The target is a bacterial protein containing a peptidase S24/S26A/S26B/S26C domain, with the sequence: MNNNWDRLVKVIESTNLSINKFATSIGLKRSENLYRIKKGKNSISKDLAEQITTKYCNISKAWLLTGEGTMYINESEENRKSSSKKKIPFYDSIIMDSDAQTEITLPEPLYYIEVPSLANCDLAALFVGESMKPEIPSGSIVALKEINLHLILPGEMYLIVTDKYTTIKYLRTVNENNALLRLIPRNTEYYDEMLLDKSLIRRLFLVKGVISTKVL

The starting design is a 66-residue minibinder: MRFRGLEDLTEEELEFVLRIYRRFPRFDGRVIRPSPNGDELIITFYIDENGEYYVEAERRRRRRRQ

Predicted starting complex, target first:
Amino acid sequence: MNNNWDRLVKVIESTNLSINKFATSIGLKRSENLYRIKKGKNSISKDLAEQITTKYCNISKAWLLTGEGTMYINESEENRKSSSKKKIPFYDSIIMDSDAQTEITLPEPLYYIEVPSLANCDLAALFVGESMKPEIPSGSIVALKEINLHLILPGEMYLIVTDKYTTIKYLRTVNENNALLRLIPRNTEYYDEMLLDKSLIRRLFLVKGVISTKVL
Amino acid sequence: MRFRGLEDLTEEELEFVLRIYRRFPRFDGRVIRPSPNGDELIITFYIDENGEYYVEAERRRRRRRQ
Repeated sequence: MNNNWDRLVKVIESTNLSINKFATSIGLKRSENLYRIKKGKNSISKDLAEQITTKYCNISKAWLLTGEGTMYINESEENRKSSSKKKIPFYDSIIMDSDAQTEITLPEPLYYIEVPSLANCDLAALFVGESMKPEIPSGSIVALKEINLHLILPGEMYLIVTDKYTTIKYLRTVNENNALLRLIPRNTEYYDEMLLDKSLIRRLFLVKGVISTKVL
Repeated sequence: MRFRGLEDLTEEELEFVLRIYRRFPRFDGRVIRPSPNGDELIITFYIDENGEYYVEAERRRRRRRQ
């Protein structure tokens, strides 16, 4: 009933594409693998699931691979109507710029926030730091979406967690060395760029929104 | 009234609400705090058409789960 083809066909139908055009849209040279899944010869591989969710980022990879959960990432329950109504964890813990090697430990959150423009985020937290002033005043709420390292958008703002520090910076690639990222502050008067090897990154979050604190 | 439902809050809850209200003058949204007994405290912050900043609190019983 909910076999590999049943899940795959739901995704294909949601795009209004033929099987062949769907294969092309996710970067496959041929649609043969999709037809083998249709015939029950193959299952949905991890690689195929990655290709699908890279193009159609609203599709849950876990659901696609296992059938568990819901087809769409931001579908929580039937009682929830739209993404603008999604509540997200709010951690009243301070994330320190450059000083802390604090992992984002995930105990049960004490609070949730519901802000329509931030519904497509995974969490919100207080951020203390000076390197992104004036874009992010110290003590502001930052709304974050966890991102795979392969999906970095150059020039966007990220919260970066390593063993040594946690910081928010603009990220750009290094053309000569795909293993390196440039970490660029907004507050260039007092803060320099950094280079970071991608292998040192434990977690990466896109900063989707900032609720600026009233300071001074 | 700028403040509704705050009279039923604990000191801790009221302190949290007022901290958000004072520190974030443009917080337009809701903060939801689950309690151990399964109820939820829902605090709505909004700005009206005149730019006035309001806060309302209500408790909602959590339905079956767990």

The site includes the target strand from L110 to E114, a largely hydrophobic patch around I113, V115, I141 and I211, and a loop from S212 to K214. The binder's first strand pairs with the target strand, while its first helix and the following loop cover the patch and reach the target loop. Every target residue discussed is numbered above 66, and all mutations are in the binder. Structures and binding outcomes alike are computed predictions, not measurements.

## Candidate 1: V17A/F24Y/R65H

In simulations of the complex, V17A/F24Y/R65H is predicted to bind more favorably than the starting design. Loop residue F24 lies against target S140, I141 and I211 to T213. Tyrosine retains much of this packing and adds a hydrogen bond to the G139 backbone. That bond plausibly explains the gain, since positions 17 and 65 make no lasting contact, although F24Y is not tested alone. This candidate becomes the working design.

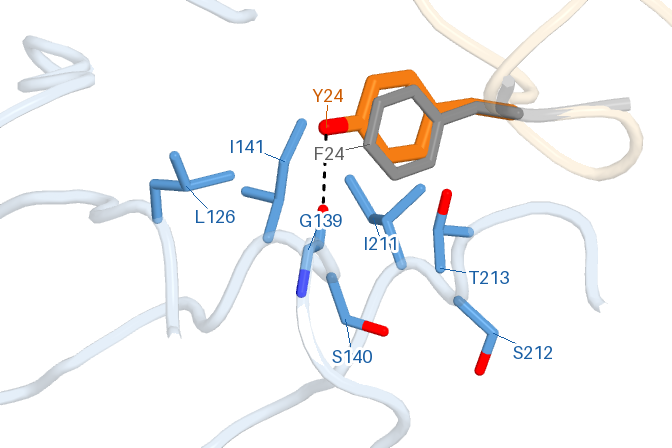
F24Y near target G139, I141 and I211, with the old side chain gray, the new one orange and target residues blue. Only one of the repeated predictions is pictured each time, with dashes for its possible hydrogen bonds; the description keeps to bonds found in a majority of the models.

## Candidate 2: V31A/R33P

Applied to the working design, V31A/R33P is predicted to disfavor binding strongly. Both original strand residues rest on target Y111, and the variant cannot be placed reliably. Alanine offers less packing surface, and proline probably distorts the paired strand. Neither is kept.

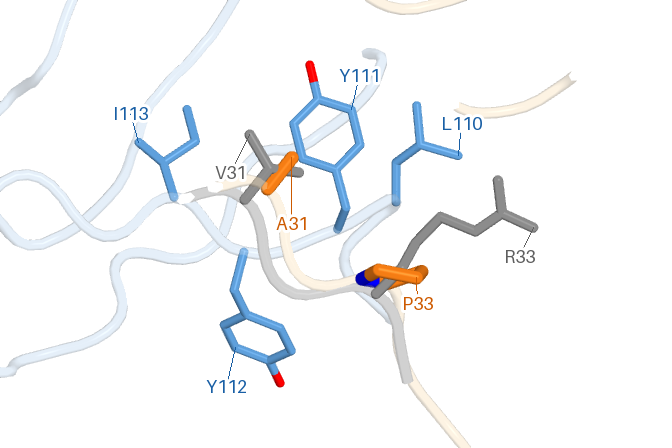
V31A/R33P beside target L110 to I113.

## Candidate 3: Y24Q/E40L

Y24Q/E40L in the binder greatly weakens modelled binding. Glutamine removes the ring that covers target I141 and I211, while leucine, in the second strand, cannot reproduce E40's salt bridge to target K87. No dependable structure emerges, and either loss could be responsible. The pair is discarded.

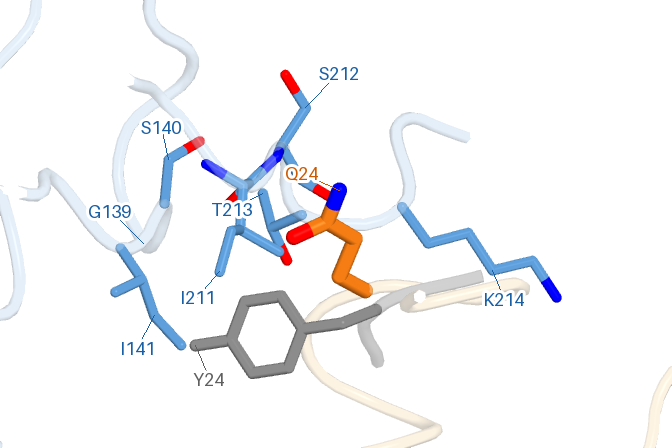
Y24Q laid onto the earlier pose, near target G139, I141 and I211.

## Candidate 4: R23Q/P25G/E40Q

Against the target, R23Q/P25G/E40Q makes for a worse predicted binder. Glycine loses the loop proline's packing on K214, and Q40 only grazes K87. Helix position 23 exchanges its backbone bond with K214 for a bond to G139 and packing on I141 and T213. The binder shifts, and its Y24 leaves G139 for Y111 and I113. The new contacts apparently fail to compensate, and the working design stands.

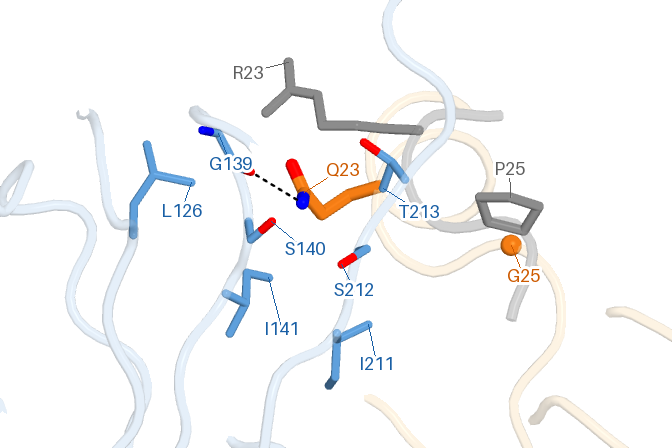
R23Q/P25G near target G139, I141 and T213.

## Candidate 5: F16L/Y24W/P34V

The F16L/Y24W/P34V variant is expected to lose much of its affinity. W24 retains the G139 bond and reaches target L126, and V34 still meets Y112. However, helix residue 16 loses Y111, and binder R23 and P25 lose K214. Leucine may be too short, or tryptophan may displace the loop. None is adopted.

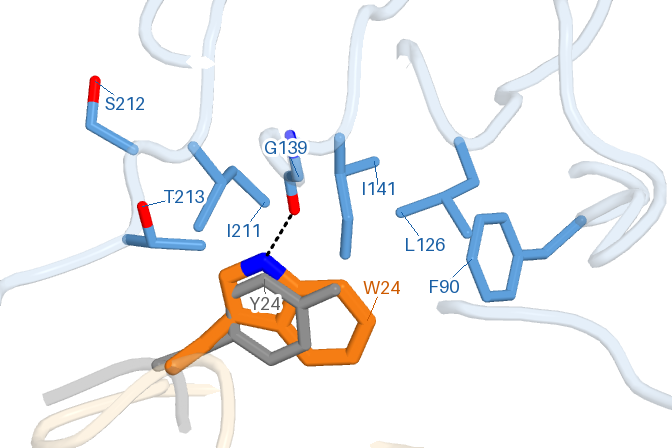
Y24W among target L126, G139, I141 and I211.

## Candidate 6: R23K/D28K/R30Q

For R23K/D28K/R30Q, computed binding shows a large loss relative to the working design. Originally, R23 bonds to K214 through its backbone, loop residue D28 brushes V115 and P116, and strand residue R30 forms a salt bridge with E114. Losing that charge pair is a reasonable suspect, but the variant's placement is too uncertain to tell. It is set aside.

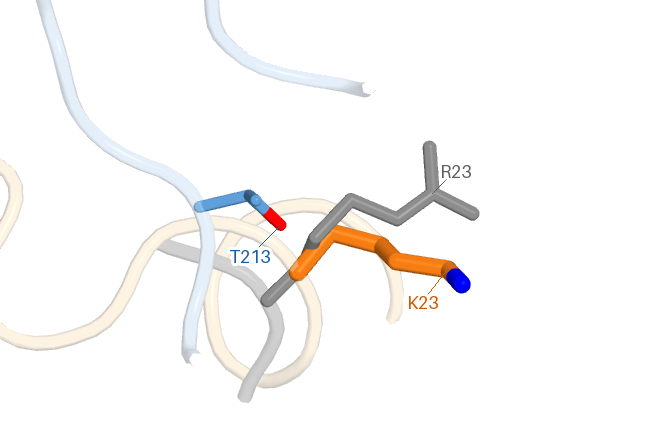
R23K laid onto the earlier pose, beside target T213.

## Candidate 7: R23N/D28L

In complex with the target, R23N/D28L is predicted to bind more favorably than the working design. The binder shifts, N23 adds a backbone hydrogen bond to T213 while retaining K214, and R30 regains packing against E114. L28, like the aspartate, only skims V115. The benefit may therefore come from better seating more than from the new side chains directly. Both mutations are carried forward.

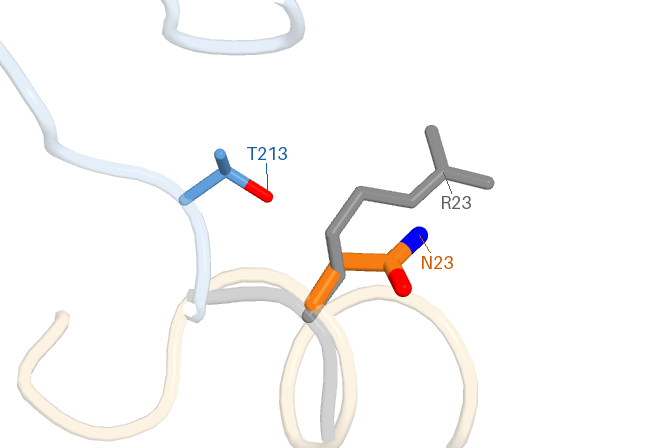
R23N beside target T213.

## Candidate 8: P25A/I32V

Applied to the working design, P25A/I32V disfavors predicted binding. Alanine loses the proline's contact with K214. Valine preserves the strand's backbone bond to Y112 but no longer reaches K87 or E114, and the binder moves. Both substitutions remove packing, a likely cost, and neither is retained.

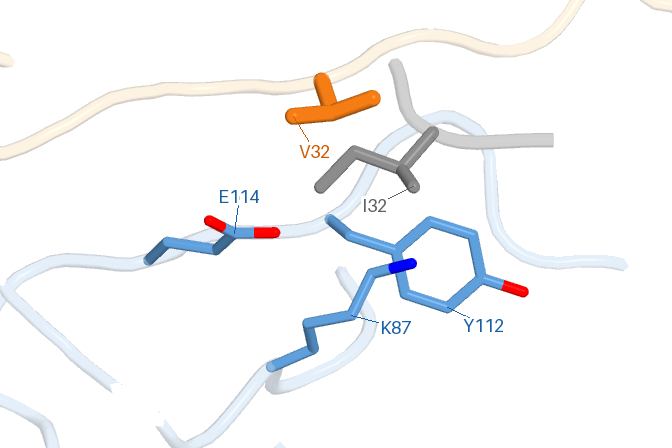
I32V near target K87, Y112 and E114.

## Candidate 9: F16Q/R30Y

F16Q/R30Y in the binder sharply weakens computed binding. A polar amide replaces the ring that meets Y111, and a neutral ring replaces the arginine paired with E114. Either could matter, and there is no trustworthy structure to separate them. The working design is unchanged.

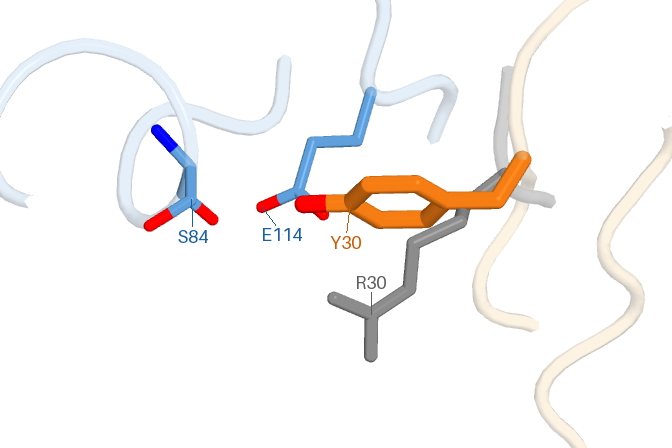
R30Y laid onto the earlier pose, near target S84 and E114.

## Candidate 10: I20F/R26D

Against the target, I20F/R26D makes for a better predicted binder. Helix residue I20 has no persistent contact, whereas phenylalanine reaches both Y111 and I141. Loop position 26 makes no stable contact in either form, so the larger hydrophobic ring is the likelier contributor. Both mutations join the working design.

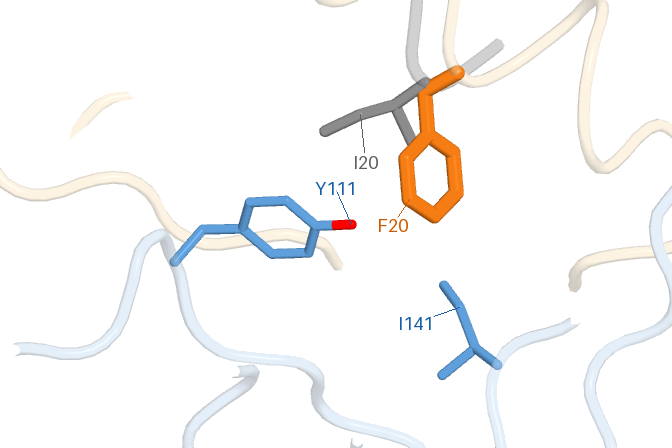
I20F beside target Y111 and I141.

## Candidate 11: F16I/N23A/I32S

The F16I/N23A/I32S variant is predicted to lose substantial affinity. The backbone hydrogen bonds at positions 23 and 32 survive, but I16 loses Y111, and the small, polar S32 loses K87 and E114. Backbone pairing thus seems insufficient without side-chain packing around it. The candidate is dropped.

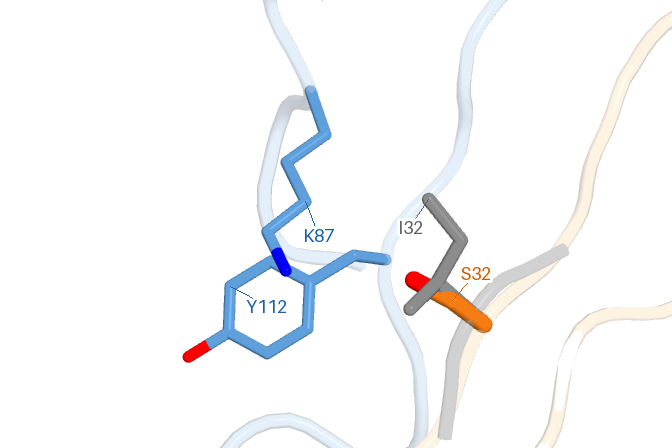
I32S near target K87 and Y112, with the old binder laid onto the new pose.

## Candidate 12: R33L/R63Q

For R33L/R63Q, modelled binding is about on a par with the working design. Leucine rests on Y111 as arginine does, suggesting that this contact depends on hydrocarbon surface more than charge. Position 63 has no regular target partner before or after. With no clear gain, neither mutation is kept.

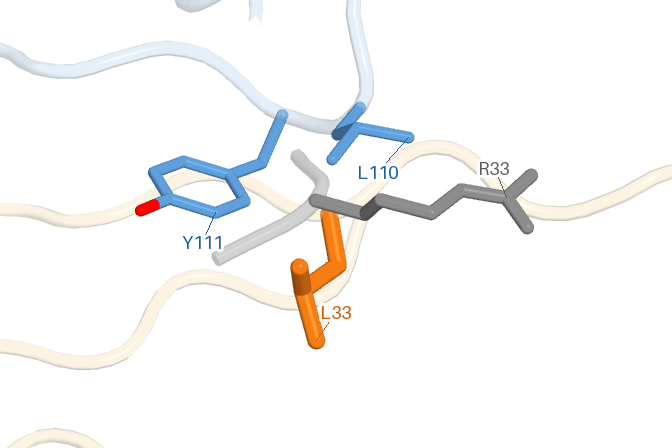
R33L beside target L110 and Y111.

## Candidate 13: F20V/L28H

In simulations, F20V/L28H is predicted to bind far less favorably than the working design. Valine gives up the ring's contacts with Y111 and I141, while H28, like leucine, only brushes V115. The lost packing is the more evident explanation, though histidine may contribute. F20 and L28 stay.

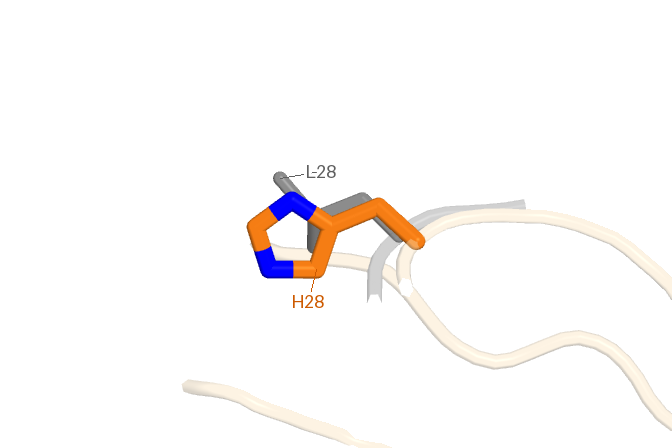
L28H, with no target residue close enough to be drawn.

## Candidate 14: F20I/N23R/I47V

Applied to the working design, F20I/N23R/I47V is computed to disfavor binding. I20 scarcely reaches Y111, and binder F27 loses I113. R23 retains the backbone bonds to T213 and K214, so these do not require asparagine. A new contact between second-strand V47 and target Y72 apparently cannot offset the lost packing, and the candidate is rejected.

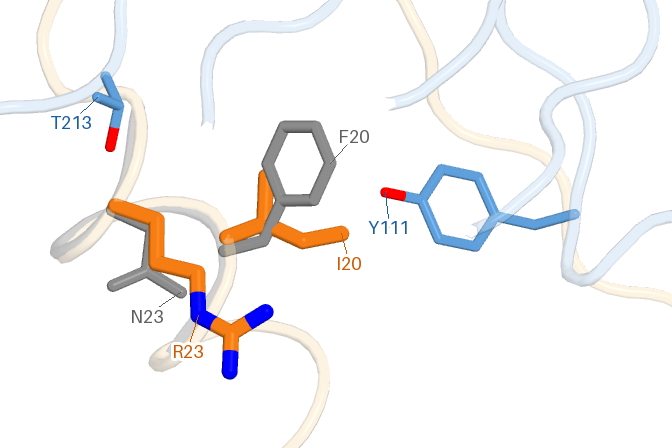
F20I/N23R near target Y111 and T213, with the old binder laid onto the new pose.

## Candidate 15: N23G/G29D

N23G/G29D in the binder severely weakens predicted binding. No reliable arrangement is found, so explanations are tentative. Glycine may loosen the helix where it bonds to T213 and K214. G29 lies just beside E114 and V115, where aspartate could crowd the strand or repel the glutamate. Neither is carried forward.

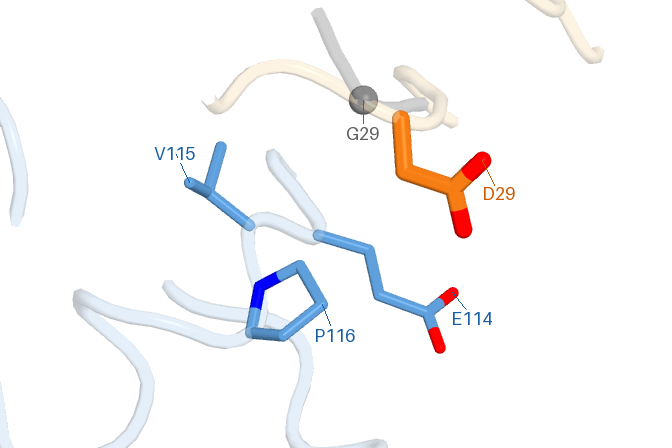
G29D near target E114, V115 and P116.

## Candidate 16: F27Y/R30E

Against the target, F27Y/R30E makes for a much worse predicted binder. Y27 preserves the loop's packing on I113, V115 and I211 and adds a bond to the E114 backbone. E30 keeps its backbone pairing and finds a salt bridge with K85, but puts a negative charge beside E114, which binder I32 also stops contacting. Repulsion is the probable cause, and the working design stands.

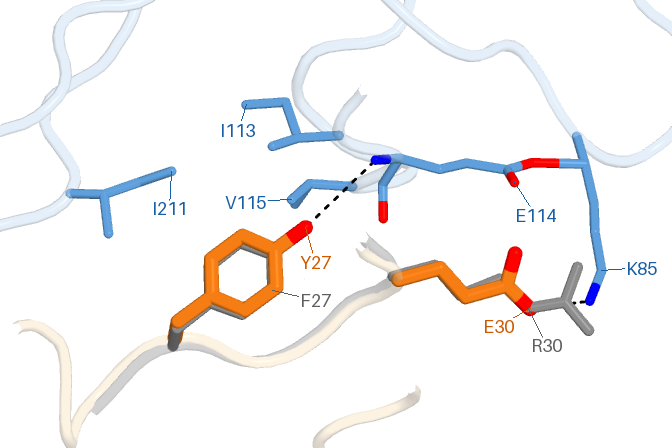
F27Y/R30E near target K85, I113 and E114, with the old binder laid onto the new pose.

The best design overall is candidate 10, which carries V17A/I20F/R23N/F24Y/R26D/D28L/R65H. Its interface is modelled with confidence, and it is predicted to bind far better than the start.

Its sequence is: MRFRGLEDLTEEELEFALRFYRNYPDFLGRVIRPSPNGDELIITFYIDENGEYYVEAERRRRRRHQ

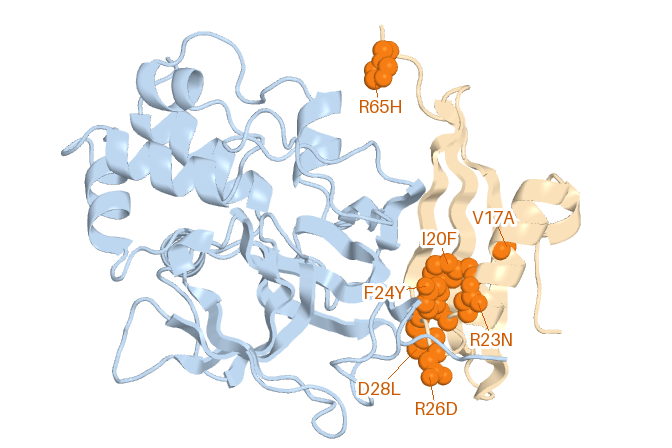
The final complex, with the target pale blue, the binder pale orange and side chains that differ from the start as orange spheres.

The predictions favor a binder that pairs with the target strand and surrounds it with ample hydrophobic packing. Phenylalanines at binder positions 16 and 20 cover Y111, Y24 combines packing on I141 and I211 with a bond to G139, and F27 covers I113 and V115. The backbone at 23 and proline at 25 hold the target loop at T213 and K214.

Along the binder strand, the favored residues are a positive arginine at 30 opposite E114, isoleucine at 32, and side chains with enough hydrocarbon to meet Y111 at 31 and 33, where the latter tolerates leucine. An acidic residue at 40 complements K87. Because mutations are tested in groups, these individual preferences remain inferences. The predictions argue against shrinking the packing residues, introducing glycine at 23 or 25 or proline at 33, and placing negative charge near target E114.